Scientist: The target is a bacterial toxin of the MqsR family, from a type II toxin-antitoxin system in Pseudomonadota, and the binder is a nanobody.

The target sequence is MPVKRRPHHDLARVKAKFATTDTLEATSTAIRNARDLGYSLLDIVAAVQALQHRDFVKSETAHSPPNSKVWHDTYNLAWDERFLYLKFAGETLIDVVLTSFKEVNND

The starting nanobody is EVQLVESGGGVVQPGGSLRLSCAASGFSISNNNMSWVRQAPGKGPEWVSWIKSSGSSTFYADSVKGRFTISRDNSKNTLYLQMNSLRPEDTALYYCATDSDTDRAFLSSSQGTLVTVSS

Predicted structure:
């Protein structure tokens, strides 16, 4: 399985795409999980804008179903006294979507 | 009517300070997380800072960390941004923003307050 040590989707361009609630593309699961943590859509935007390269974990191709064209970029972000898991998935920057926004459950 | 009204902008020299205010009316900010956003001429919006509804948690963009301080006074229904050590690149229209996880979301609906940093 290809794994990268750098984001497949350039972080600055991802942040530009996710800069407003109108341009925020997220799965219903990601939005629901954020809402369960007490976060609105604007809060998701703010958290994405707080991402830095140091928060990057890994980039790898899709596993379920396998697709060598779809890349998942994973970040861990210290935010609001939580440790969050954010994942962006897509073939290109045009198609990239926030697919995970949840707490990493590690005390 | 729900409104967010920014004030406190102006023209300052590099190294100067300004304090921005965002007064909310028509709703209480006590249950809302709040953000400051800025837009420089010819550029897209840039998130500046975020504060939790309780005030217990804050975050800043790297470009302003250590120079700007977000705060809130829920009893006055007002959000603040203290800006110190201002630089020419801080020149922008500043506005506050909030969202609600009730039946509707609020984005900033105001015109903002202009900050110009020039020698």
């Amino acid at each position: 399985m290809p794994v990268k040590r750098r984001p497949h989707h350039d972080l600055a361009r991802v942040k530009a795409k996710f800069a407003t609630t109108d341009t925020l593309e997220a799965t219903s699961t990601a939005i629901r999980n954020a809402r369960d943590l007490g976060y609105s859509l604007l809060d998701i935007v703010a958290a994405v804008q707080a991402l830095q390269h140091r928060d990057f974990v890994k980039s790898e191709t899709a596993h379920s179903p396998p697709n060598s064209k779809v890349w998942h970029d994973t970040y861990n972000l210290a935010w609001d006294e939580r440790f969050l898991y954010l994942k962006f998935a897509g073939e290109t920057l045009i198609d990239v979507v926030l697919t995970s926004f949840k707490e990493v459950n590690n005390d | 009517e729900v409104q967010l009204v920014e004030s406190g902008g102006g023209v300052v020299q590099p190294g100067g300070s300004l304090r921005l205010s965002c007064a909310a009316s028509g709703f209480s900010i006590s249950n809302n997380n709040m953000s400051w956003v800025r837009q420089a001429p010819g550029k897209g919006p840039e998130w500046v800072s975020w504060i939790k509804s309780s005030g217990s948690s804050t975050f800043y963009a790297d470009s302003v960390k250590g120079r700007f301080t977000i705060s809130r006074d829920n009893s006055k229904n007002t959000l603040y941004l203290q800006m110190n050590s201002l630089r020419p690149e801080d020149t922008a229209l500043y506005y506050c923003a909030t969202d609600s996880d009730t039946d509707r979301a609020f984005l900033s609906s105001s015109q903002g307050t202009l900050v110009t940093v020039s020698s």

Where do they meet?

Colleague: Mainly along the target helix carrying Leu42, Asp43 and Ala46, with Ser40 just before it and Trp79 and Asp80 alongside. Numbering is sequential along each chain, with no antibody scheme. The structures are computed, so every effect on binding is a prediction rather than a measurement.

Scientist: What happens with binder Ser56 to Pro in CDR2 and Asp99 to Leu in CDR3?

Colleague: Ser56 has no consistent target contact, while Asp99 rests against target Ser40 and Leu42 and hydrogen-bonds to the Leu42 backbone. Predicted binding is reduced, and no reliable pose emerges. Leucine's side chain cannot make that bond, a plausible cause, though proline may also disturb its loop.

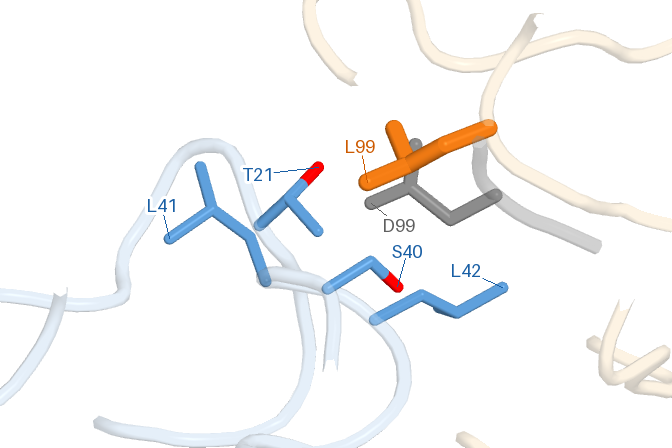
Asp99 to Leu near target Ser40 and Leu42, with the old side chain gray, the new one orange and target residues blue. Only one of the repeated predictions is pictured each time, with dashes for its possible hydrogen bonds; a bond that most other predictions lack is treated as absent in the text.

Scientist: Back on the starting design, what about Phe59 to Leu?

Colleague: Phe59, on the strand leaving CDR2, lies against target Trp79 and Asp80. This variant is less likely to bind, by the model. Its placement is uncertain, but a flat ring probably suits the tryptophan better than a smaller, branched side chain.

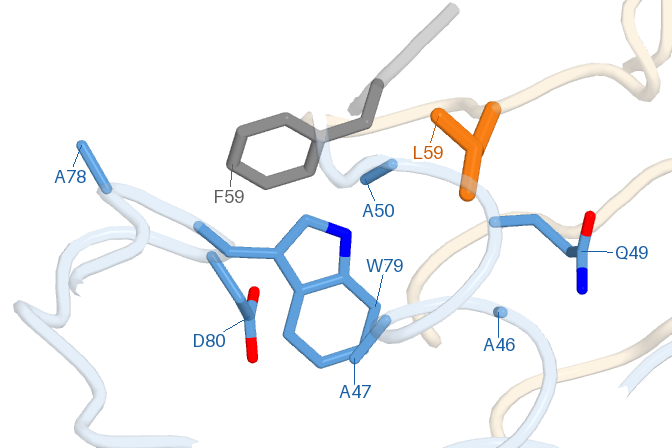
Phe59 to Leu, with target Ala46, Trp79 and Asp80.

Scientist: And Trp50 to Leu, at the base of CDR2?

Colleague: Trp50 hydrogen-bonds to target Asp43 and touches Ala46, Trp79 and Asp80. Predicted affinity increases greatly, and this becomes the working design. Leu50 keeps only the Ala46 contact, and the nanobody shifts. Binder Asn33 gains a hydrogen bond to target Ser40 and trades packing against Asp43 for Leu42, while binder Val37 reaches target Thr20. Target Asp80 loses its packing with binder Lys52 and its hydrogen bond to binder Ser57. The bulky tryptophan may have prevented a better overall fit.

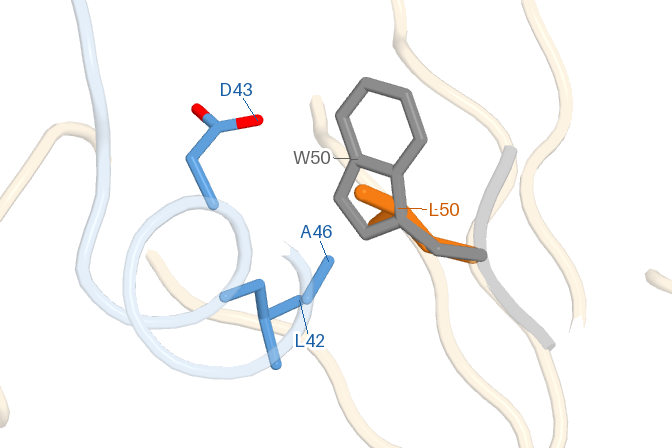
Trp50 to Leu beside target Leu42, Asp43 and Ala46, with the old binder laid onto the new pose.

Scientist: With Leu50 in place, what do Met34 to Phe and Ser35 to Phe do?

Colleague: At the end of CDR1, Met34 grazes target Leu42 and Ser35 sits against it. The pair is expected to reduce affinity sharply. No convincing complex forms. The rings may crowd Leu42 or strain the nanobody's fold, and neither can be blamed alone.

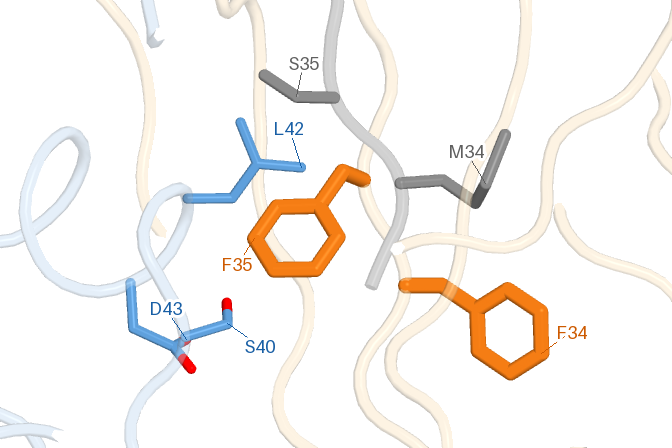
Met34 to Phe and Ser35 to Phe, with target Ser40, Leu42 and Asp43.

Scientist: How about the neighboring Asn33 to Ser?

Colleague: Asn33 hydrogen-bonds to target Ser40 and Asp43 and leans on Leu42. Predicted binding is essentially unchanged, and the working design keeps asparagine. Serine only brushes Leu42 and Asp43, and binder Asp99 now lies near the like charge of target Asp43. These contacts don't explain the tolerance.

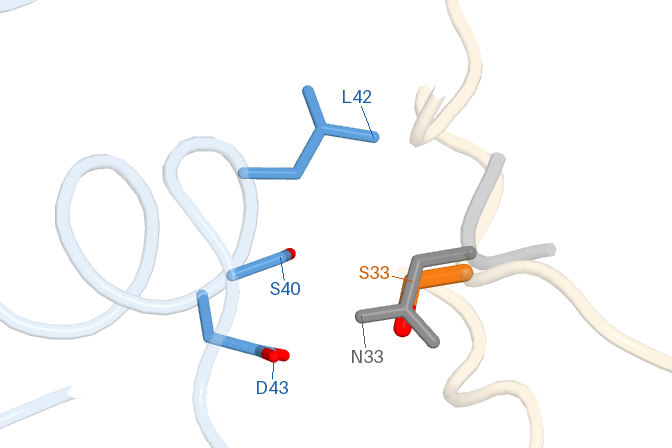
Asn33 to Ser, facing target Ser40, Leu42 and Asp43.

Scientist: What about Thr98 to Met, where CDR3 begins?

Colleague: Thr98 has only a glancing contact with target Leu42. Predicted affinity decreases. Methionine touches Leu42 just as lightly, so the contacts offer no clear reason.

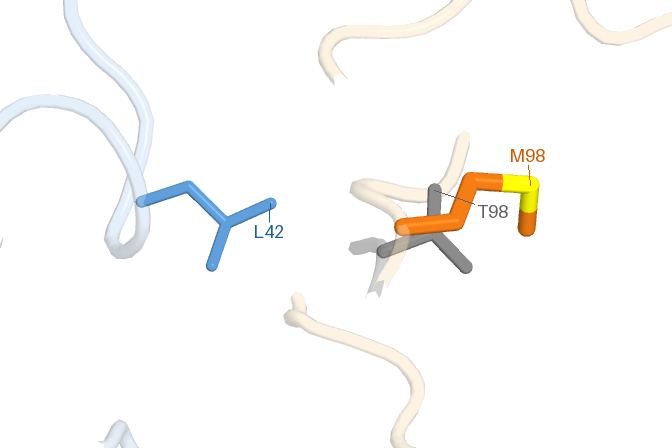
Thr98 to Met near target Leu42.

Scientist: And Asp99 to Val?

Colleague: Here Asp99 hydrogen-bonds to target Ser40 and the Leu42 backbone, and also packs against Leu42. The variant is far less likely to bind, by the model, and has no dependable pose. Backbone NH groups at the start of a helix are natural partners for a carboxylate, and valine presumably leaves that need unmet.

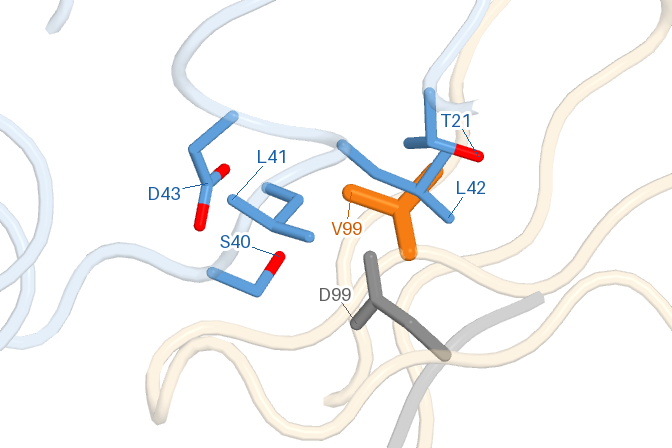
Asp99 to Val, laid onto the earlier design's pose, with target Ser40, Leu41 and Leu42.

Scientist: What if Leu50 to Trp comes with Thr102 to Asp in CDR3?

Colleague: Leu50 contacts target Ala46, and Thr102 just reaches target Arg35. Predicted binding is greatly reduced, with no well-defined complex. That fits the earlier comparison of tryptophan with leucine, although the aspartate's own effect cannot be separated.

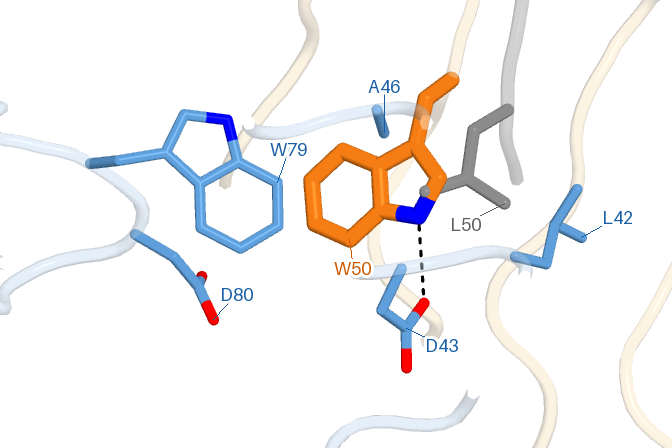
Leu50 to Trp among target Asp43, Ala46, Trp79 and Asp80.

Scientist: And Leu50 to His with Thr102 to Tyr?

Colleague: Again, Leu50 starts against target Ala46 and Thr102 at the edge of Arg35. Predicted binding is improved, and both substitutions enter the working design. His50 nestles against target Leu42 and Ala46 and hydrogen-bonds to Asp43, while Tyr102 spreads across target Arg35, Gly38, Tyr39 and Ser40. Histidine may supply a polar partner without tryptophan's bulk, but this variant alone cannot divide the credit.

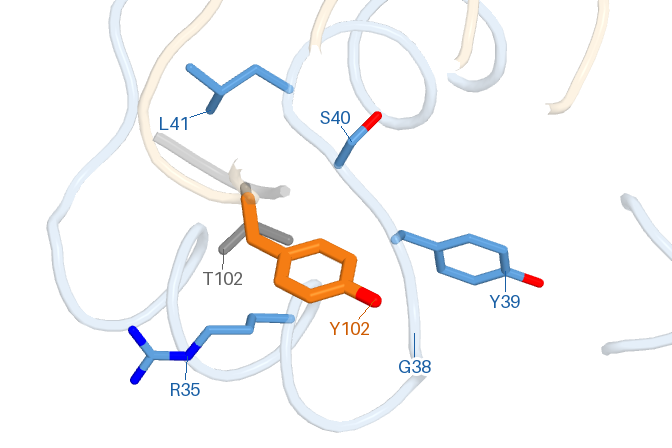
Thr102 to Tyr, with target Arg35, Gly38, Tyr39 and Ser40.

Scientist: From there, what do Lys52 to Asn and Phe59 to Met do?

Colleague: Lys52, in CDR2, forms a salt bridge with target Asp80, and Phe59 covers Trp79 and Asp80. Predicted affinity decreases steeply, and the nanobody cannot be placed with confidence. Losing both the positive charge and the ring probably loosens this patch, in unknown proportions.

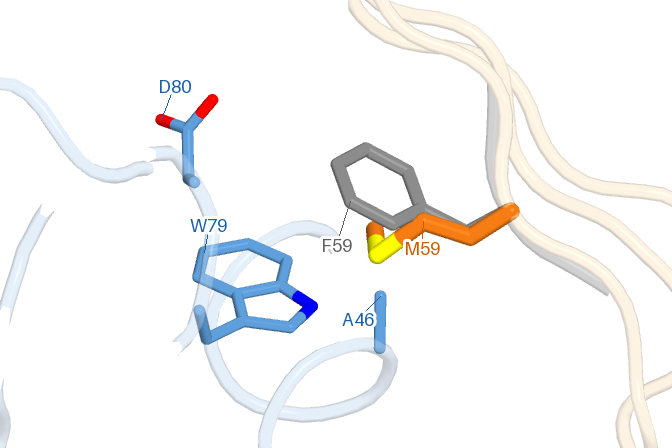
Phe59 to Met, laid onto the earlier design's pose, near target Ala46, Trp79 and Asp80.

Scientist: What about His50 to Met?

Colleague: His50 touches target Leu42 and Ala46 and hydrogen-bonds to Asp43. This substitution is expected to reduce affinity greatly. Methionine packs against those same residues but lacks the bond, so it may cover a carboxylate without compensation. Leucine also lacked that bond yet served well, so shape probably matters too.

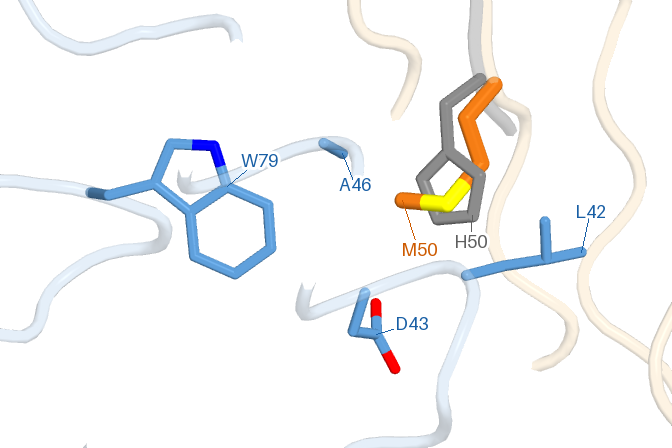
His50 to Met beside target Leu42, Asp43 and Ala46.

Scientist: How does Asn33 to Pro with Tyr102 to Val fare?

Colleague: Asn33 hydrogen-bonds to target Ser40 and Asp43, and Tyr102 lies over target Arg35 and the loop from Gly38 to Ser40. By the model, the variant is much less likely to bind. Pro33 contacts target Leu42 without those bonds, and Val102 has no lasting contact. Serine was tolerated at 33 earlier, so proline's backbone constraint may matter more than the lost bonds, though valine could contribute.

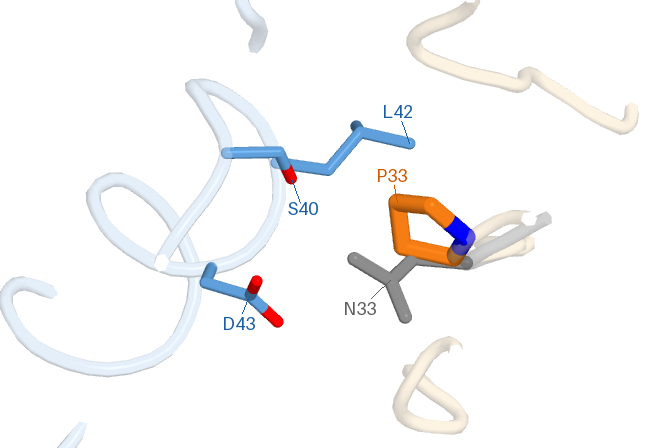
Asn33 to Pro, with target Ser40, Leu42 and Asp43.

Scientist: What does Asp99 to Leu do on its own?

Colleague: Asp99 now hydrogen-bonds to target Ser40 and the backbones of Leu41 and Leu42, while resting on Leu42. Predicted binding is severely reduced, and no trustworthy pose remains. Even beside the target's leucines, a hydrophobic side chain seems unable to replace those polar contacts.

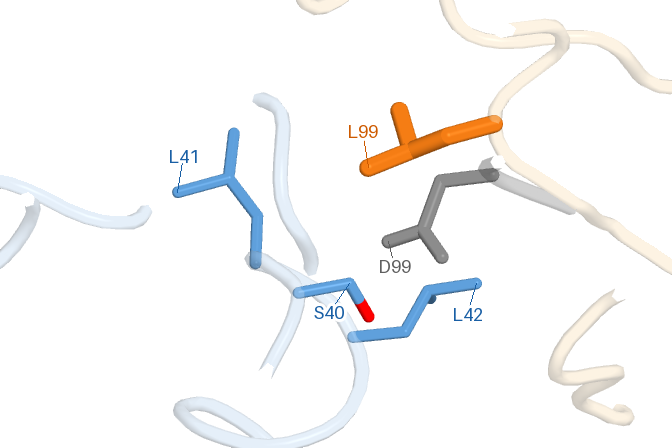
Asp99 to Leu next to target Ser40, Leu41 and Leu42.

Scientist: And His50 to Trp with Leu107 to Thr?

Colleague: His50 engages target Leu42, Asp43 and Ala46, while Leu107, late in CDR3, touches target Asp22. There is a large decrease in predicted affinity, and the binding mode is unresolved. Crowding by tryptophan would fit the earlier variants, but the threonine may share responsibility.

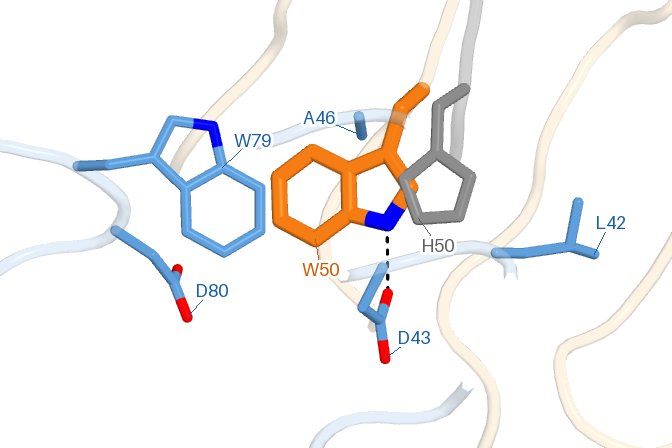
His50 to Trp among target Leu42, Asp43, Ala46 and Trp79.

Scientist: What about Lys52 to Thr with Asp101 to Gln?

Colleague: Lys52 pairs with target Asp80, and Asp101 in CDR3 skims target Ser40. Together the substitutions are expected to reduce affinity strongly. Thr52 only brushes target Asp43, Gln101 grazes target Gly38, and binder Ala105 loses its contact with target Thr21. The missing salt bridge is a likely cause, though it isn't isolated here.

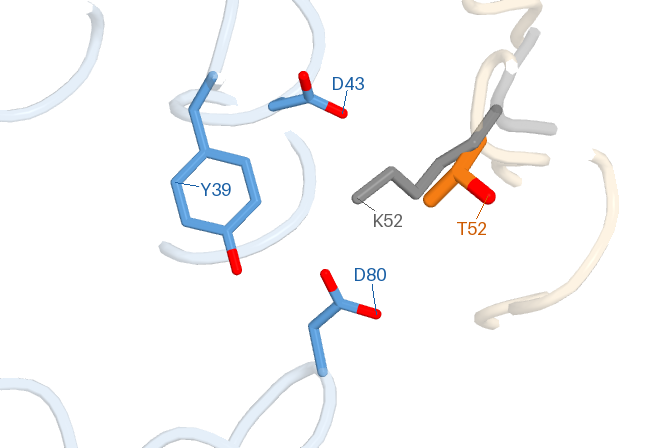
Lys52 to Thr, with target Tyr39, Asp43 and Asp80.

Scientist: And Asp99 to Thr?

Colleague: Asp99 holds target Ser40 and the Leu41 and Leu42 backbones through hydrogen bonds. Predicted binding is greatly reduced, without a credible pose. A hydroxyl apparently cannot match the carboxylate's charge and reach, which valine and leucine also lack.

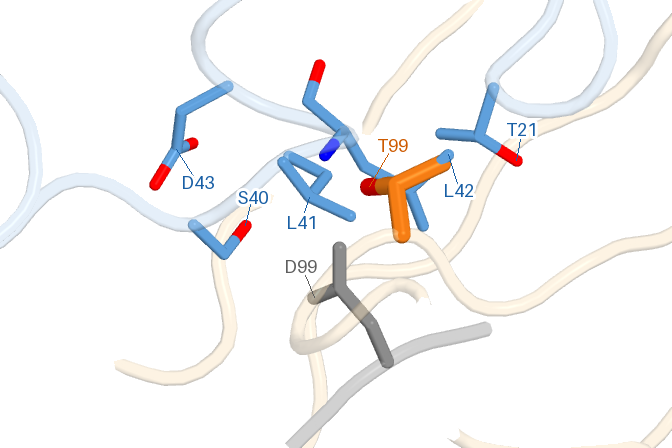
Asp99 to Thr, laid onto the earlier design's pose, near target Ser40, Leu41 and Leu42.

Scientist: What happens with Tyr102 to Thr?

Colleague: Tyr102 contacts target Arg35, Gly38, Tyr39 and Ser40. Predicted affinity stays about the same, and the working design keeps tyrosine. Threonine merely grazes Arg35, so the ring's broad contact seems to add little. That points to His50 as the main source of the gain when the two arrived together.

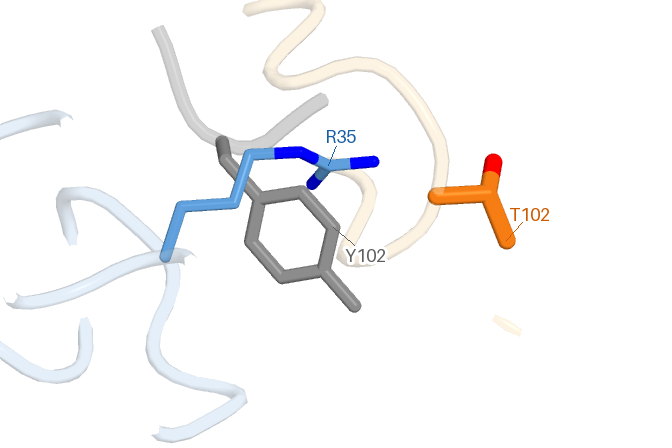
Tyr102 to Thr near target Arg35, with the old binder laid onto the new pose.

Scientist: Which design ranks highest overall?

Colleague: The one differing from the start by Trp50 to His and Thr102 to Tyr. It is far more likely to bind, by the model, and its interface is predicted with confidence.

Its sequence is EVQLVESGGGVVQPGGSLRLSCAASGFSISNNNMSWVRQAPGKGPEWVSHIKSSGSSTFYADSVKGRFTISRDNSKNTLYLQMNSLRPEDTALYYCATDSDYDRAFLSSSQGTLVTVSS

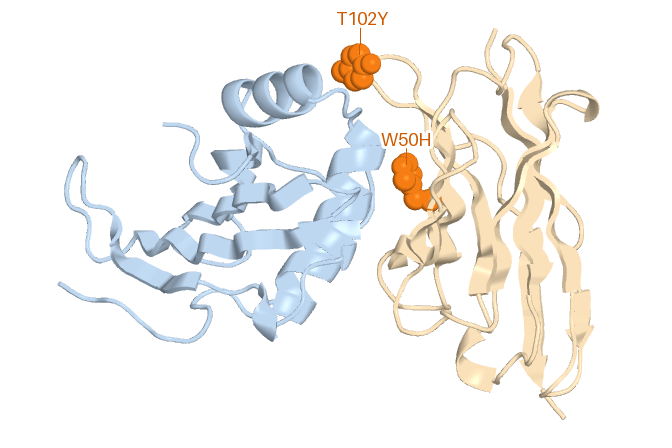
The whole final complex, with the target pale blue, the binder pale orange, and the changed side chains His50 and Tyr102 as orange spheres.

Scientist: So what does this target want from a binder?

Colleague: The predictions favor aspartate at binder position 99, meeting target Ser40 and the backbone at the start of the helix. At 50 they favor histidine, which fits against target Leu42 and Ala46 while bonding to Asp43, with leucine next. They also favor aromatic Phe59 against target Trp79 and, less certainly, positive Lys52 opposite target Asp80. Binder position 33 accepts asparagine or serine, and 102 tyrosine or threonine, despite the differences in contact.

They disfavor leucine, valine or threonine at 99, tryptophan or methionine at 50, leucine at 59 and methionine at 98. Phenylalanines at 34 and 35 and proline at 33 also look risky, though that evidence comes only from paired substitutions.